Reshaping a minibinder against a plant transcription repressor

Our target is a transcription repressor from a monocot (Liliopsida), possibly just one domain of it: MEEAKPETGIEESITMSISSEDPYQDFRASMEEMVVAHELREWHSLQELLHCYLRLNERKNHKVIMLAFVDLLMQLMEMEKEV

Our starting point is this 94-residue minibinder: MLELLKAIKTPKQFKAFEKVMKAAKKAKDLIESGKASDEEIEKAIDEVLKAMRKFIKLVDKKYAKNPKKRKKTYDKVYKAVKKYFKKFFKKKNN

In silico complex, binder last:
């Protein structure tokens, strides 16, 4: 009898490995696409974006994911400052 | 377009926002140093997530107090990201 059920939030943890020549650019570009295509322009949406990337990727990729996310966040803040 | 900055309306919310940005910059600096262990990096990531949760509690109480809404938002974002990565991997392999 299993203790965990599939409907408890996101299913079980899924680890994805991205084989790429430039993982930073891949993560950065994908995050930018997610923000644009899915209108993730609220703080709670950005929080969930980070959560999803970390859950979908192995721990070895977490530093490049965080770097891409922080750079994205700083870019968004800069864009809003020049109003 | 201005949704992120418009969420900040009070001094308390601004202080929490500053803590988010401070944690984010600290994590970036730590990673860019090239000297941090995986454990130190994971801890810095956790600090960013903690700061964001505290800030979101102040600017979006409806979201923060509703577990079903949090799950729905997470599921929506998760499916979109997963679909994007599956599409991306298939293109590279074929």
């Amino acid at each position: 009898m299993e203790e965990a059920k599939p409907e408890t939030g996101i299913e079980e943890s899924i680890t994805m490995s991205i084989s790429s020549e430039d993982p930073y650019q891949d993560f950065r570009a994908s995050m930018e696409e997610m923000v644009v295509a899915h209108e993730l322009r609220e703080w709670h949406s950005l929080q969930e974006l980070l959560h999803c990337y970390l859950r979908l990727n192995e721990r070895k990729n977490h530093k490049v994911i965080m770097l891409a996310f922080v750079d994205l966040l700083m870019q968004l803040m800069e864009m809003e400052k020049e109003v | 377009m201005l949704e992120l900055l418009k969420a900040i309306k009070t001094p308390k919310q601004f202080k929490a926002f500053e803590k988010v940005m401070k944690a984010a910059k600290k994590a970036k600096d730590l990673i860019e140093s090239g000297k941090a262990s995986d454990e130190e990096i994971e801890k810095a990531i956790d600090e960013v997530l903690k700061a964001m949760r505290k800030f979101i509690k102040l600017v979006d109480k409806k979201y923060a107090k509703n577990p079903k809404k949090r799950k729905k938002t997470y599921d929506k974002v998760y499916k979109a990201v997963k679909k994007y990565f599956k599409k991306f991997f298939k293109k590279k392999n074929n």

The site is mostly helical. The binder's N-terminal loop lies against target W43, L46, L76, M77 and E80. Its first helix follows the target from K63 to M77, its second reaches from W43 across to H62 and M66, and its fourth runs over E48, C52 and L56 toward F27. Every structure and outcome here comes from computational prediction of the interface, with nothing measured. We compare each mutant with the incumbent, the best design so far.

1. We begin with F17W, K71M and F89L. Binder F17 rests on target W43 and M77, K71 has no steady contact, and F89 covers target M16, S17 and I18. Predicted binding under these mutations is preserved, and the starting design stays the incumbent. The tryptophan keeps the same partners, M71 finds none, and L89 only grazes the target, suggesting that the old ring's contacts at 89 count for little.

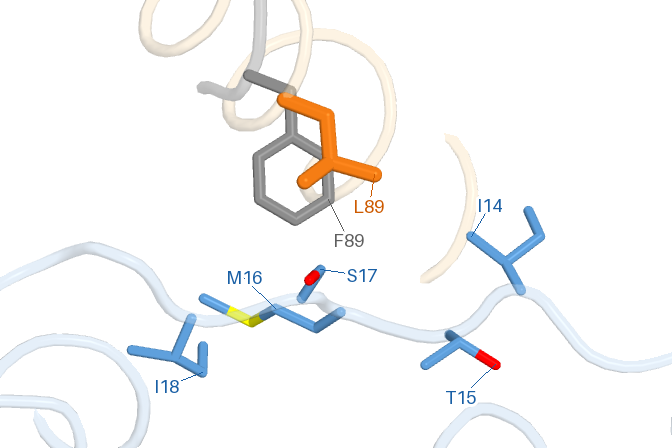
F89L near target T15 to I18, with the old side chain gray, the new one orange and target residues blue. Dashes in these pictures mark polar contacts in a single prediction; the text counts only contacts that most of the models share.

2. Next is I31D, in the first helix, where the isoleucine lies against target K63 and M66. For this mutant, the predicted strength of binding shrinks, so we drop it. The aspartate touches only target L67, and binder K28 loses target L67 and V70. A short, charged side chain probably cannot cover this greasy stretch, and a new salt bridge from binder D38 to target K63 does not compensate.

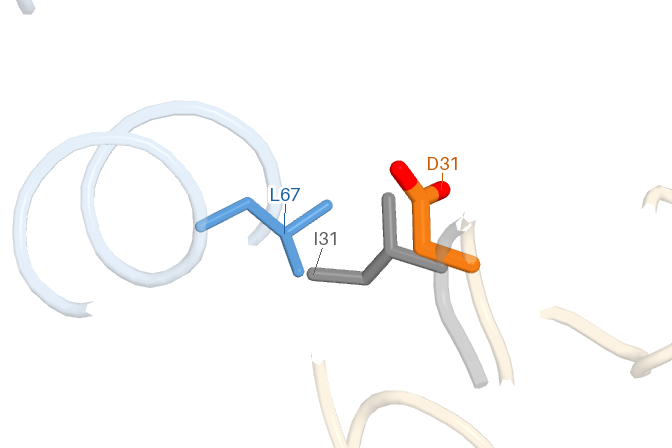
I31D beside target L67, with the old binder laid onto the new pose.

3. Now take L4M with F89W. Binder L4 nestles among target E42, W43, L46, L76 and M77, while F89 lies on target M16 to I18. The pair leaves us an equally good binder in the model, and the incumbent stands. Methionine keeps most of the leucine's partners and its backbone hydrogen bond to W43, so another flexible hydrophobe seems acceptable here. W89 merely brushes target T15.

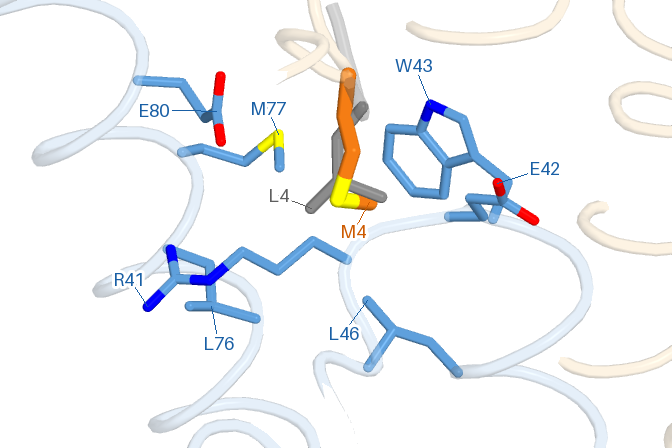
L4M among target R41, E42, W43, L46, L76, M77 and E80.

4. Here we have L49M and V77I. Binder L49, in the second helix, touches target L50 and H51; V77, in the fourth, touches target E48, L49 and C52. All told, this mutant is predicted to bind more strongly, and it becomes the incumbent. The methionine keeps the same neighbors, while the isoleucine also reaches target L40 and S45. Its extra carbon plausibly fills spare room, though the two mutations are not tested apart.

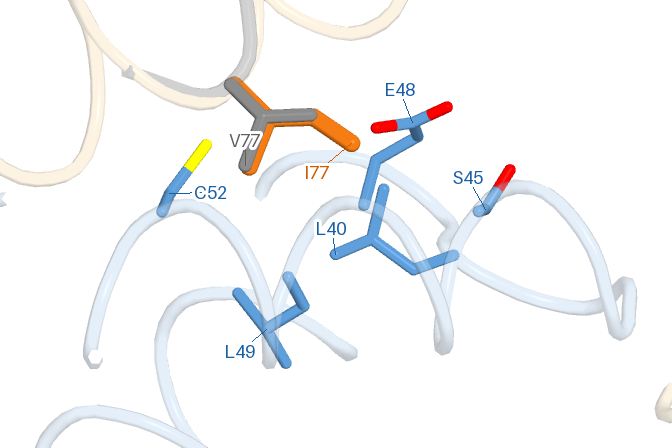
V77I with target L40, S45, E48, L49 and C52.

5. I41F and E42Y sit side by side in the second helix. Binder I41 meets target K63, and E42 lies against target R59 and H62, hydrogen bonding to the histidine. Modelled binding is impaired, and neither is kept. F41 adds target H62 and M66, and Y42 retains the hydrogen bond, but binder I45 loses H62. The rings may crowd their neighbor, or this basic patch may miss the negative charge.

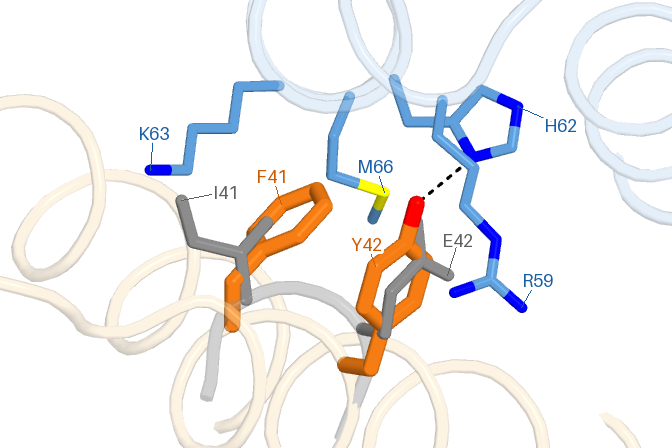
I41F and E42Y facing target R59, H62, K63 and M66.

6. M1P changes the binder's first residue, which only skims target R41. The computed strength of binding grows, giving us a new incumbent. Proline skims R41 too, and far away binder K92 loses a hydrogen bond to the backbone of target S19. The contacts do not explain the gain.

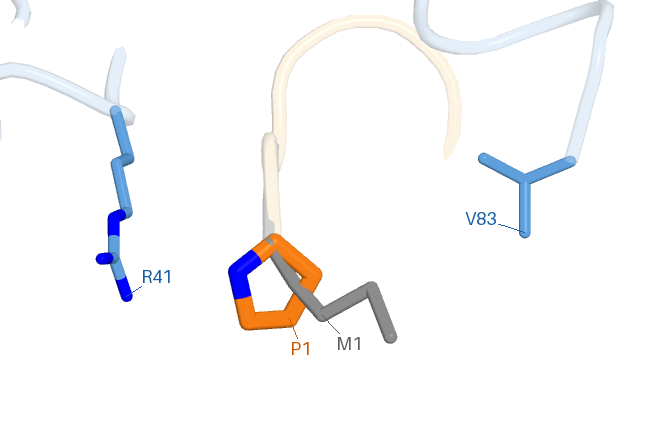
M1P with target R41 and V83.

7. We now combine P1V, L4M and F55Y. Binder P1 grazes target R41, L4 fills its pocket by target W43, and F55 leans on W43 from the second helix. These mutations leave a much weaker predicted binder and are discarded. Y55 still meets W43, but M4 loses W43, M77 and its backbone hydrogen bonds, while V1 drifts toward target M79. The loop appears to come unseated. Since mutant 3 tolerates L4M, the methionine alone is an unlikely explanation.

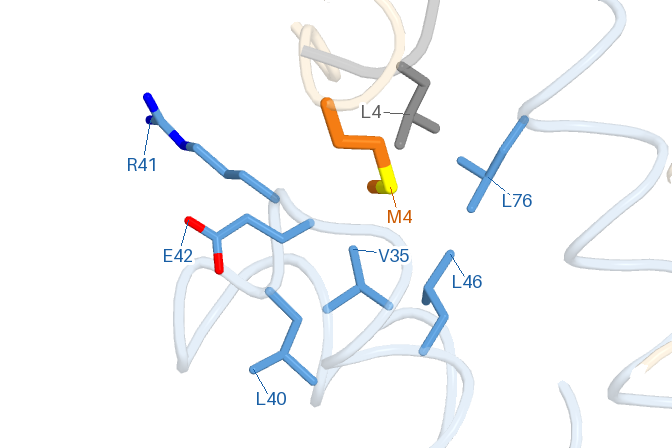
L4M with target V35, L40, R41, E42, L46 and L76, the old binder laid onto the new pose.

8. Consider L5F with K82R. Binder L5 sits on target M77, E80 and K81, and K82 lightly touches target E12 and L56. Overall, the mutant is expected to bind more weakly, so the incumbent holds. F5 keeps the leucine's partners and R82 settles on L56, yet binder L4 loses target L76 and binder K6 loses its backbone hydrogen bond to E80. Perhaps the larger ring nudges the loop out of place.

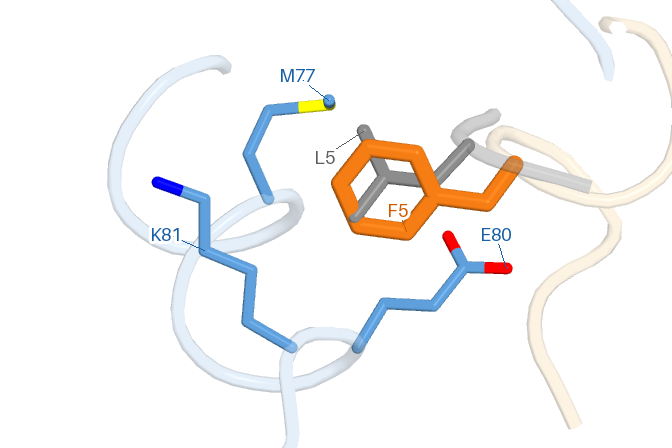
L5F against target M77, E80 and K81.

9. Next come L5E and M52Q. Binder L5 again starts on target M77, E80 and K81, while M52 contacts target W43, Q47 and F69. Predicted binding is impaired, and we keep neither. E5 puts a negative charge beside target E80, and Q52 retains only Q47, giving up both aromatic partners. Charge repulsion and lost hydrophobic packing could each contribute.

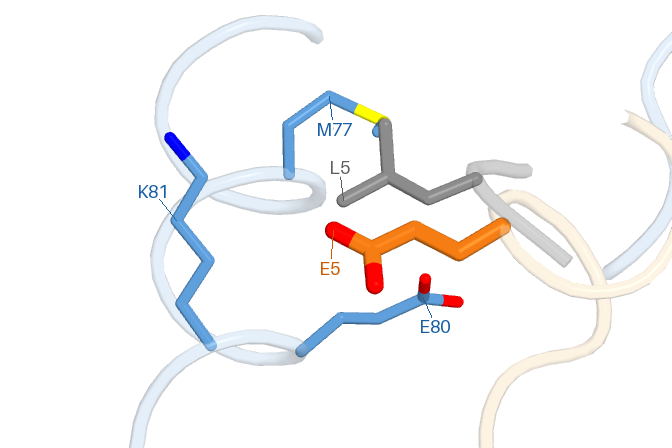
L5E against target M77, E80 and K81.

10. This mutant carries K28E, I31T and K82H. Binder K28 lies along target L67 and V70 and forms a salt bridge with D71; I31 covers target K63 and M66; K82 just reaches target E12 and L56. The modelled strength of binding shrinks sharply, and the mutant is dropped. The pose shifts: E28 has no steady partner and T31 hardly meets L67, although H82 rests on L56. Reversing the charge opposite D71 while trimming a nearby hydrophobe likely loosens the first helix.

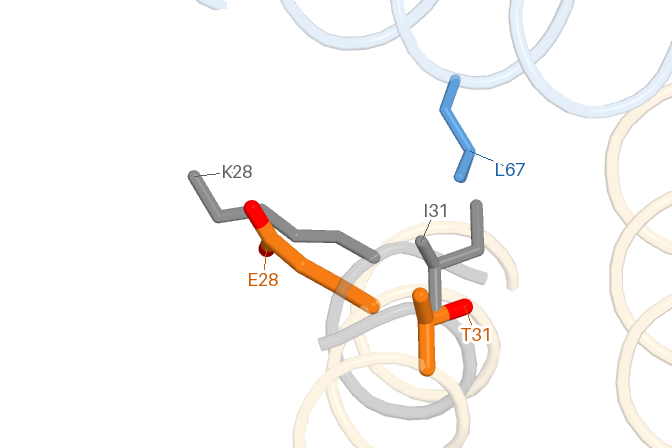
K28E and I31T near target L67, with the old binder laid onto the new pose.

11. F88H alters a fourth-helix residue that has no steady target contact in the incumbent. It leaves an equally good predicted binder, so we make no change. Histidine finds no partner either, which probably explains the indifference.

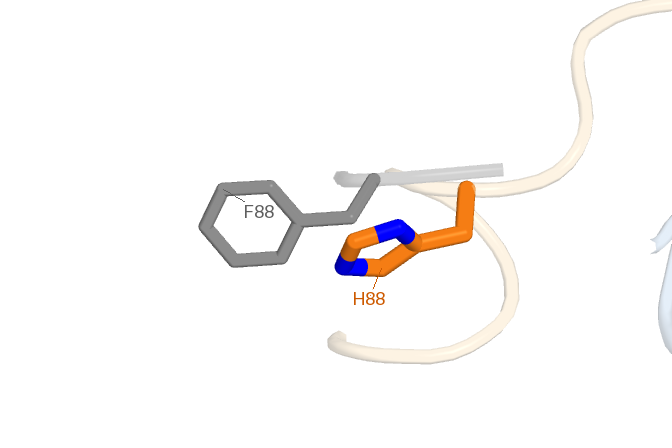
F88H, with no target residue close enough to be drawn.

12. With L4T we return to the binder leucine among target E42, W43, L46, L76 and M77. On balance, the mutant is computed to bind more weakly and is set aside. Threonine hydrogen bonds to W43 and still touches it, but reaches none of the others. This pocket seems to value hydrophobic bulk, which the polar bonds do not replace.

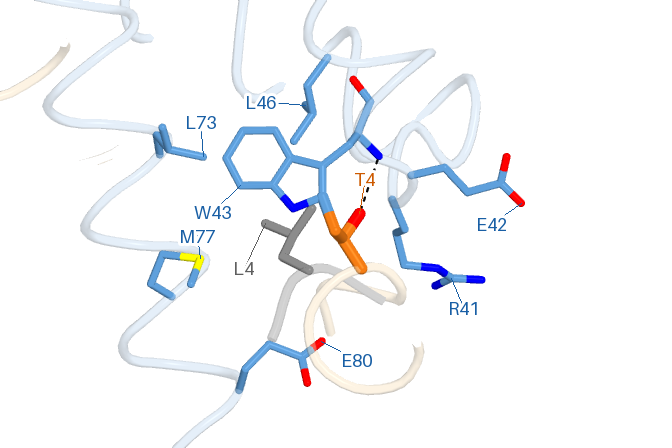
L4T with target R41, E42, W43, L46, L73, M77 and E80.

13. Now we try D60E, Y63N and I77L. Binder D60 hydrogen bonds to target H44, close to the like-charged target E42. Y63 lies on H44 and hydrogen bonds to target E48, and I77 contacts target L40, S45, L49 and C52. Binding is impaired in the prediction, and the incumbent remains. E60 adds hydrogen bonds, but N63 loses the target altogether, and L77 trades S45 and C52 for H38 and E48. The missing tyrosine and the reshaped side chain at 77 are both plausible causes.

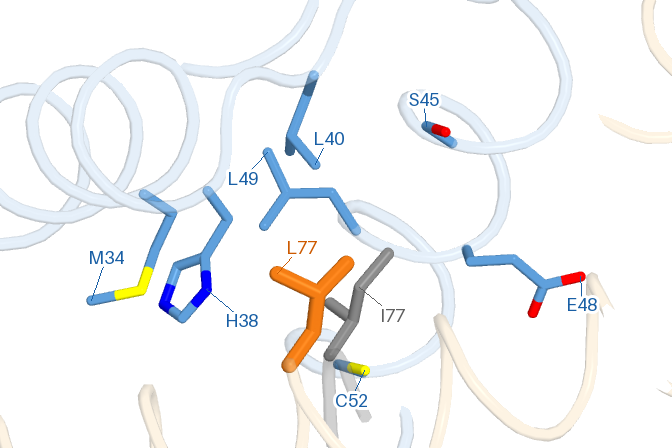
I77L among target M34, H38, L40, S45, E48, L49 and C52.

14. Take E3K, E32L and K92Y. Binder E3 pairs backbone to backbone with target R41, E32 touches target L67, and K92, late in the fourth helix, has no steady contact. The predicted strength of binding grows, and all three enter the incumbent. K3 and L32 keep the old contacts. Y92 lies against target P23, D26 and F27, hydrogen bonding to D26 and, through its backbone, to N61, while binder N93 gains target N57. This new foothold is the likeliest reason, though leucine may also suit L67 better, and no mutation is isolated.

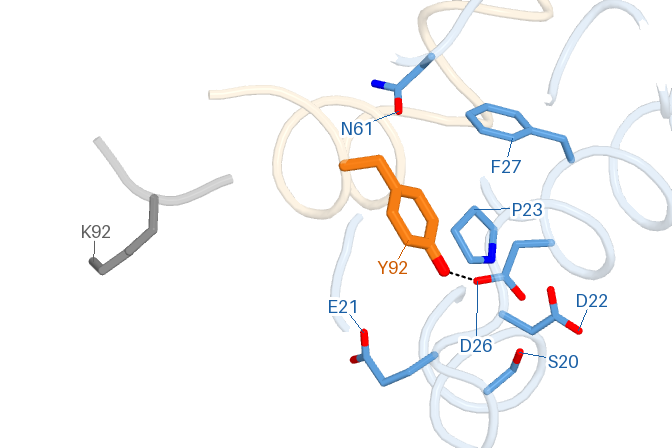
K92Y near target P23, D26, F27 and N61, with the old binder laid onto the new pose.

15. Here are F55L and Y84D. Binder F55 touches target W43, while Y84 lies over target S30 and E33, hydrogen bonding to the glutamate. They leave the binder equally good by prediction, and are not adopted. L55 still meets W43, so a ring seems optional there. D84 sits near the like-charged E33, a cost perhaps offset by its hydrogen bond to S30 and contact with M34.

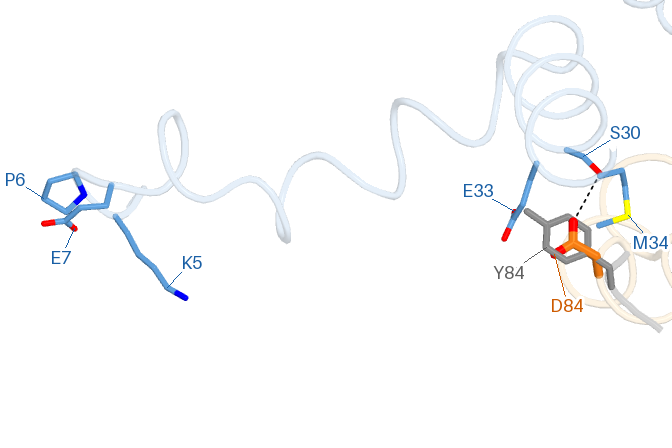
Y84D near target S30, E33 and M34.

16. M49Q replaces the binder methionine on target L50 and H51. All told, the mutant is predicted to bind no differently, and methionine stays. Glutamine only brushes L50, H51 and L54, so close packing here seems dispensable. That hints, without proving it, that V77I supplies the gain in mutant 4.

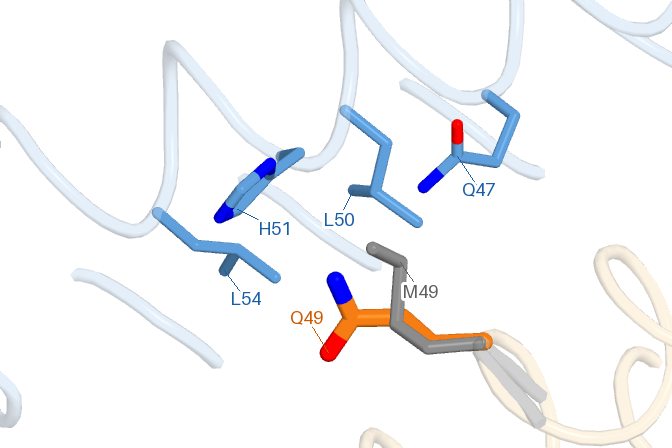
M49Q with target Q47, L50, H51 and L54.

17. We turn to K3Q, I77V and N93L. Binder K3 has the backbone pairing with target R41, I77 spans target L40, S45, E48, L49 and C52, and N93 hydrogen bonds to target N57, N61 and the backbone of E58. Computed binding is impaired, so none is carried forward. Q3 preserves the pairing, but V77 gives up L40 and S45, and L93, whose side chain cannot hydrogen bond, has no steady contact. Either loss could account for the decline.

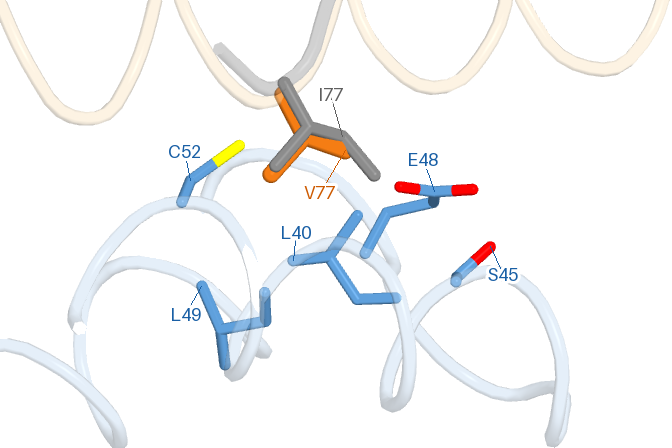
I77V with target L40, S45, E48, L49 and C52.

18. D60S and N93L change two binder loop residues: D60 hydrogen bonds to target H44, and N93 to target N57, E58 and N61. The predicted strength of binding shrinks drastically, and the incumbent stays. The model cannot place this mutant reliably, so we have no new contacts to read. Mutant 17 still docks with N93L, which casts suspicion on D60S or on losing both polar anchors together.

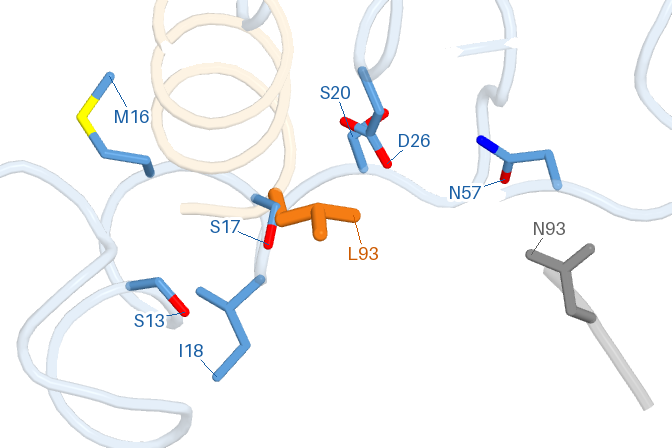
N93L with target S13, M16, S17, I18, S20, D26 and N57, the mutant laid onto the earlier design's pose.

The best design is therefore mutant 14, carrying M1P, E3K, E32L, L49M, V77I and K92Y. It is predicted to bind far better than the starting design, with a confidently modelled interface: PLKLLKAIKTPKQFKAFEKVMKAAKKAKDLILSGKASDEEIEKAIDEVMKAMRKFIKLVDKKYAKNPKKRKKTYDKIYKAVKKYFKKFFKKYNN

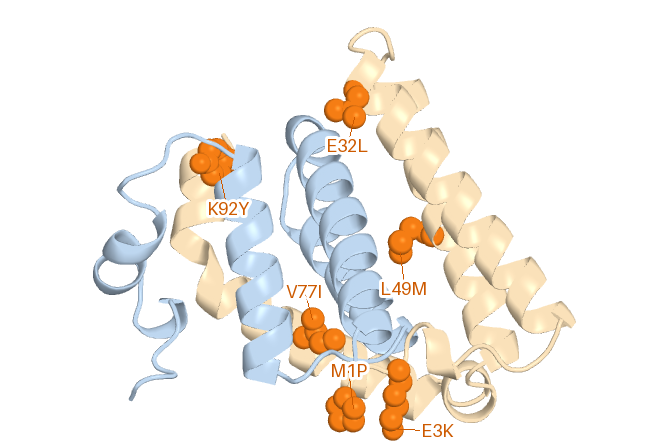
The final complex, with the target pale blue, the binder pale orange and side chains that differ from the start as orange spheres.

So what does this target want? In the binder's N-terminal loop, the predictions favor proline at 1, for unclear reasons, and a sizeable hydrophobe such as leucine at 4, between target W43, L46 and M77. They favor hydrophobic isoleucine at 31, against target K63 and M66. Evidence from combined mutations, which is less certain, supports leucine at binder position 5, lysine at 28 opposite target D71, methionine at 52 by target F69, and isoleucine at 77 reaching target L40. It also supports polar anchors on the binder: D60 and Y63 at target H44 and E48, Y92 at target D26, and N93 at target N57 and N61.

Binder positions 49, 84, 88 and 89 look forgiving. The predictions advise against small polar residues at 4 and 31 and, more tentatively, against acids facing target D71 or E80, paired aromatic rings at binder 41 and 42, and removing the hydrogen bonds at 60 and 93 together.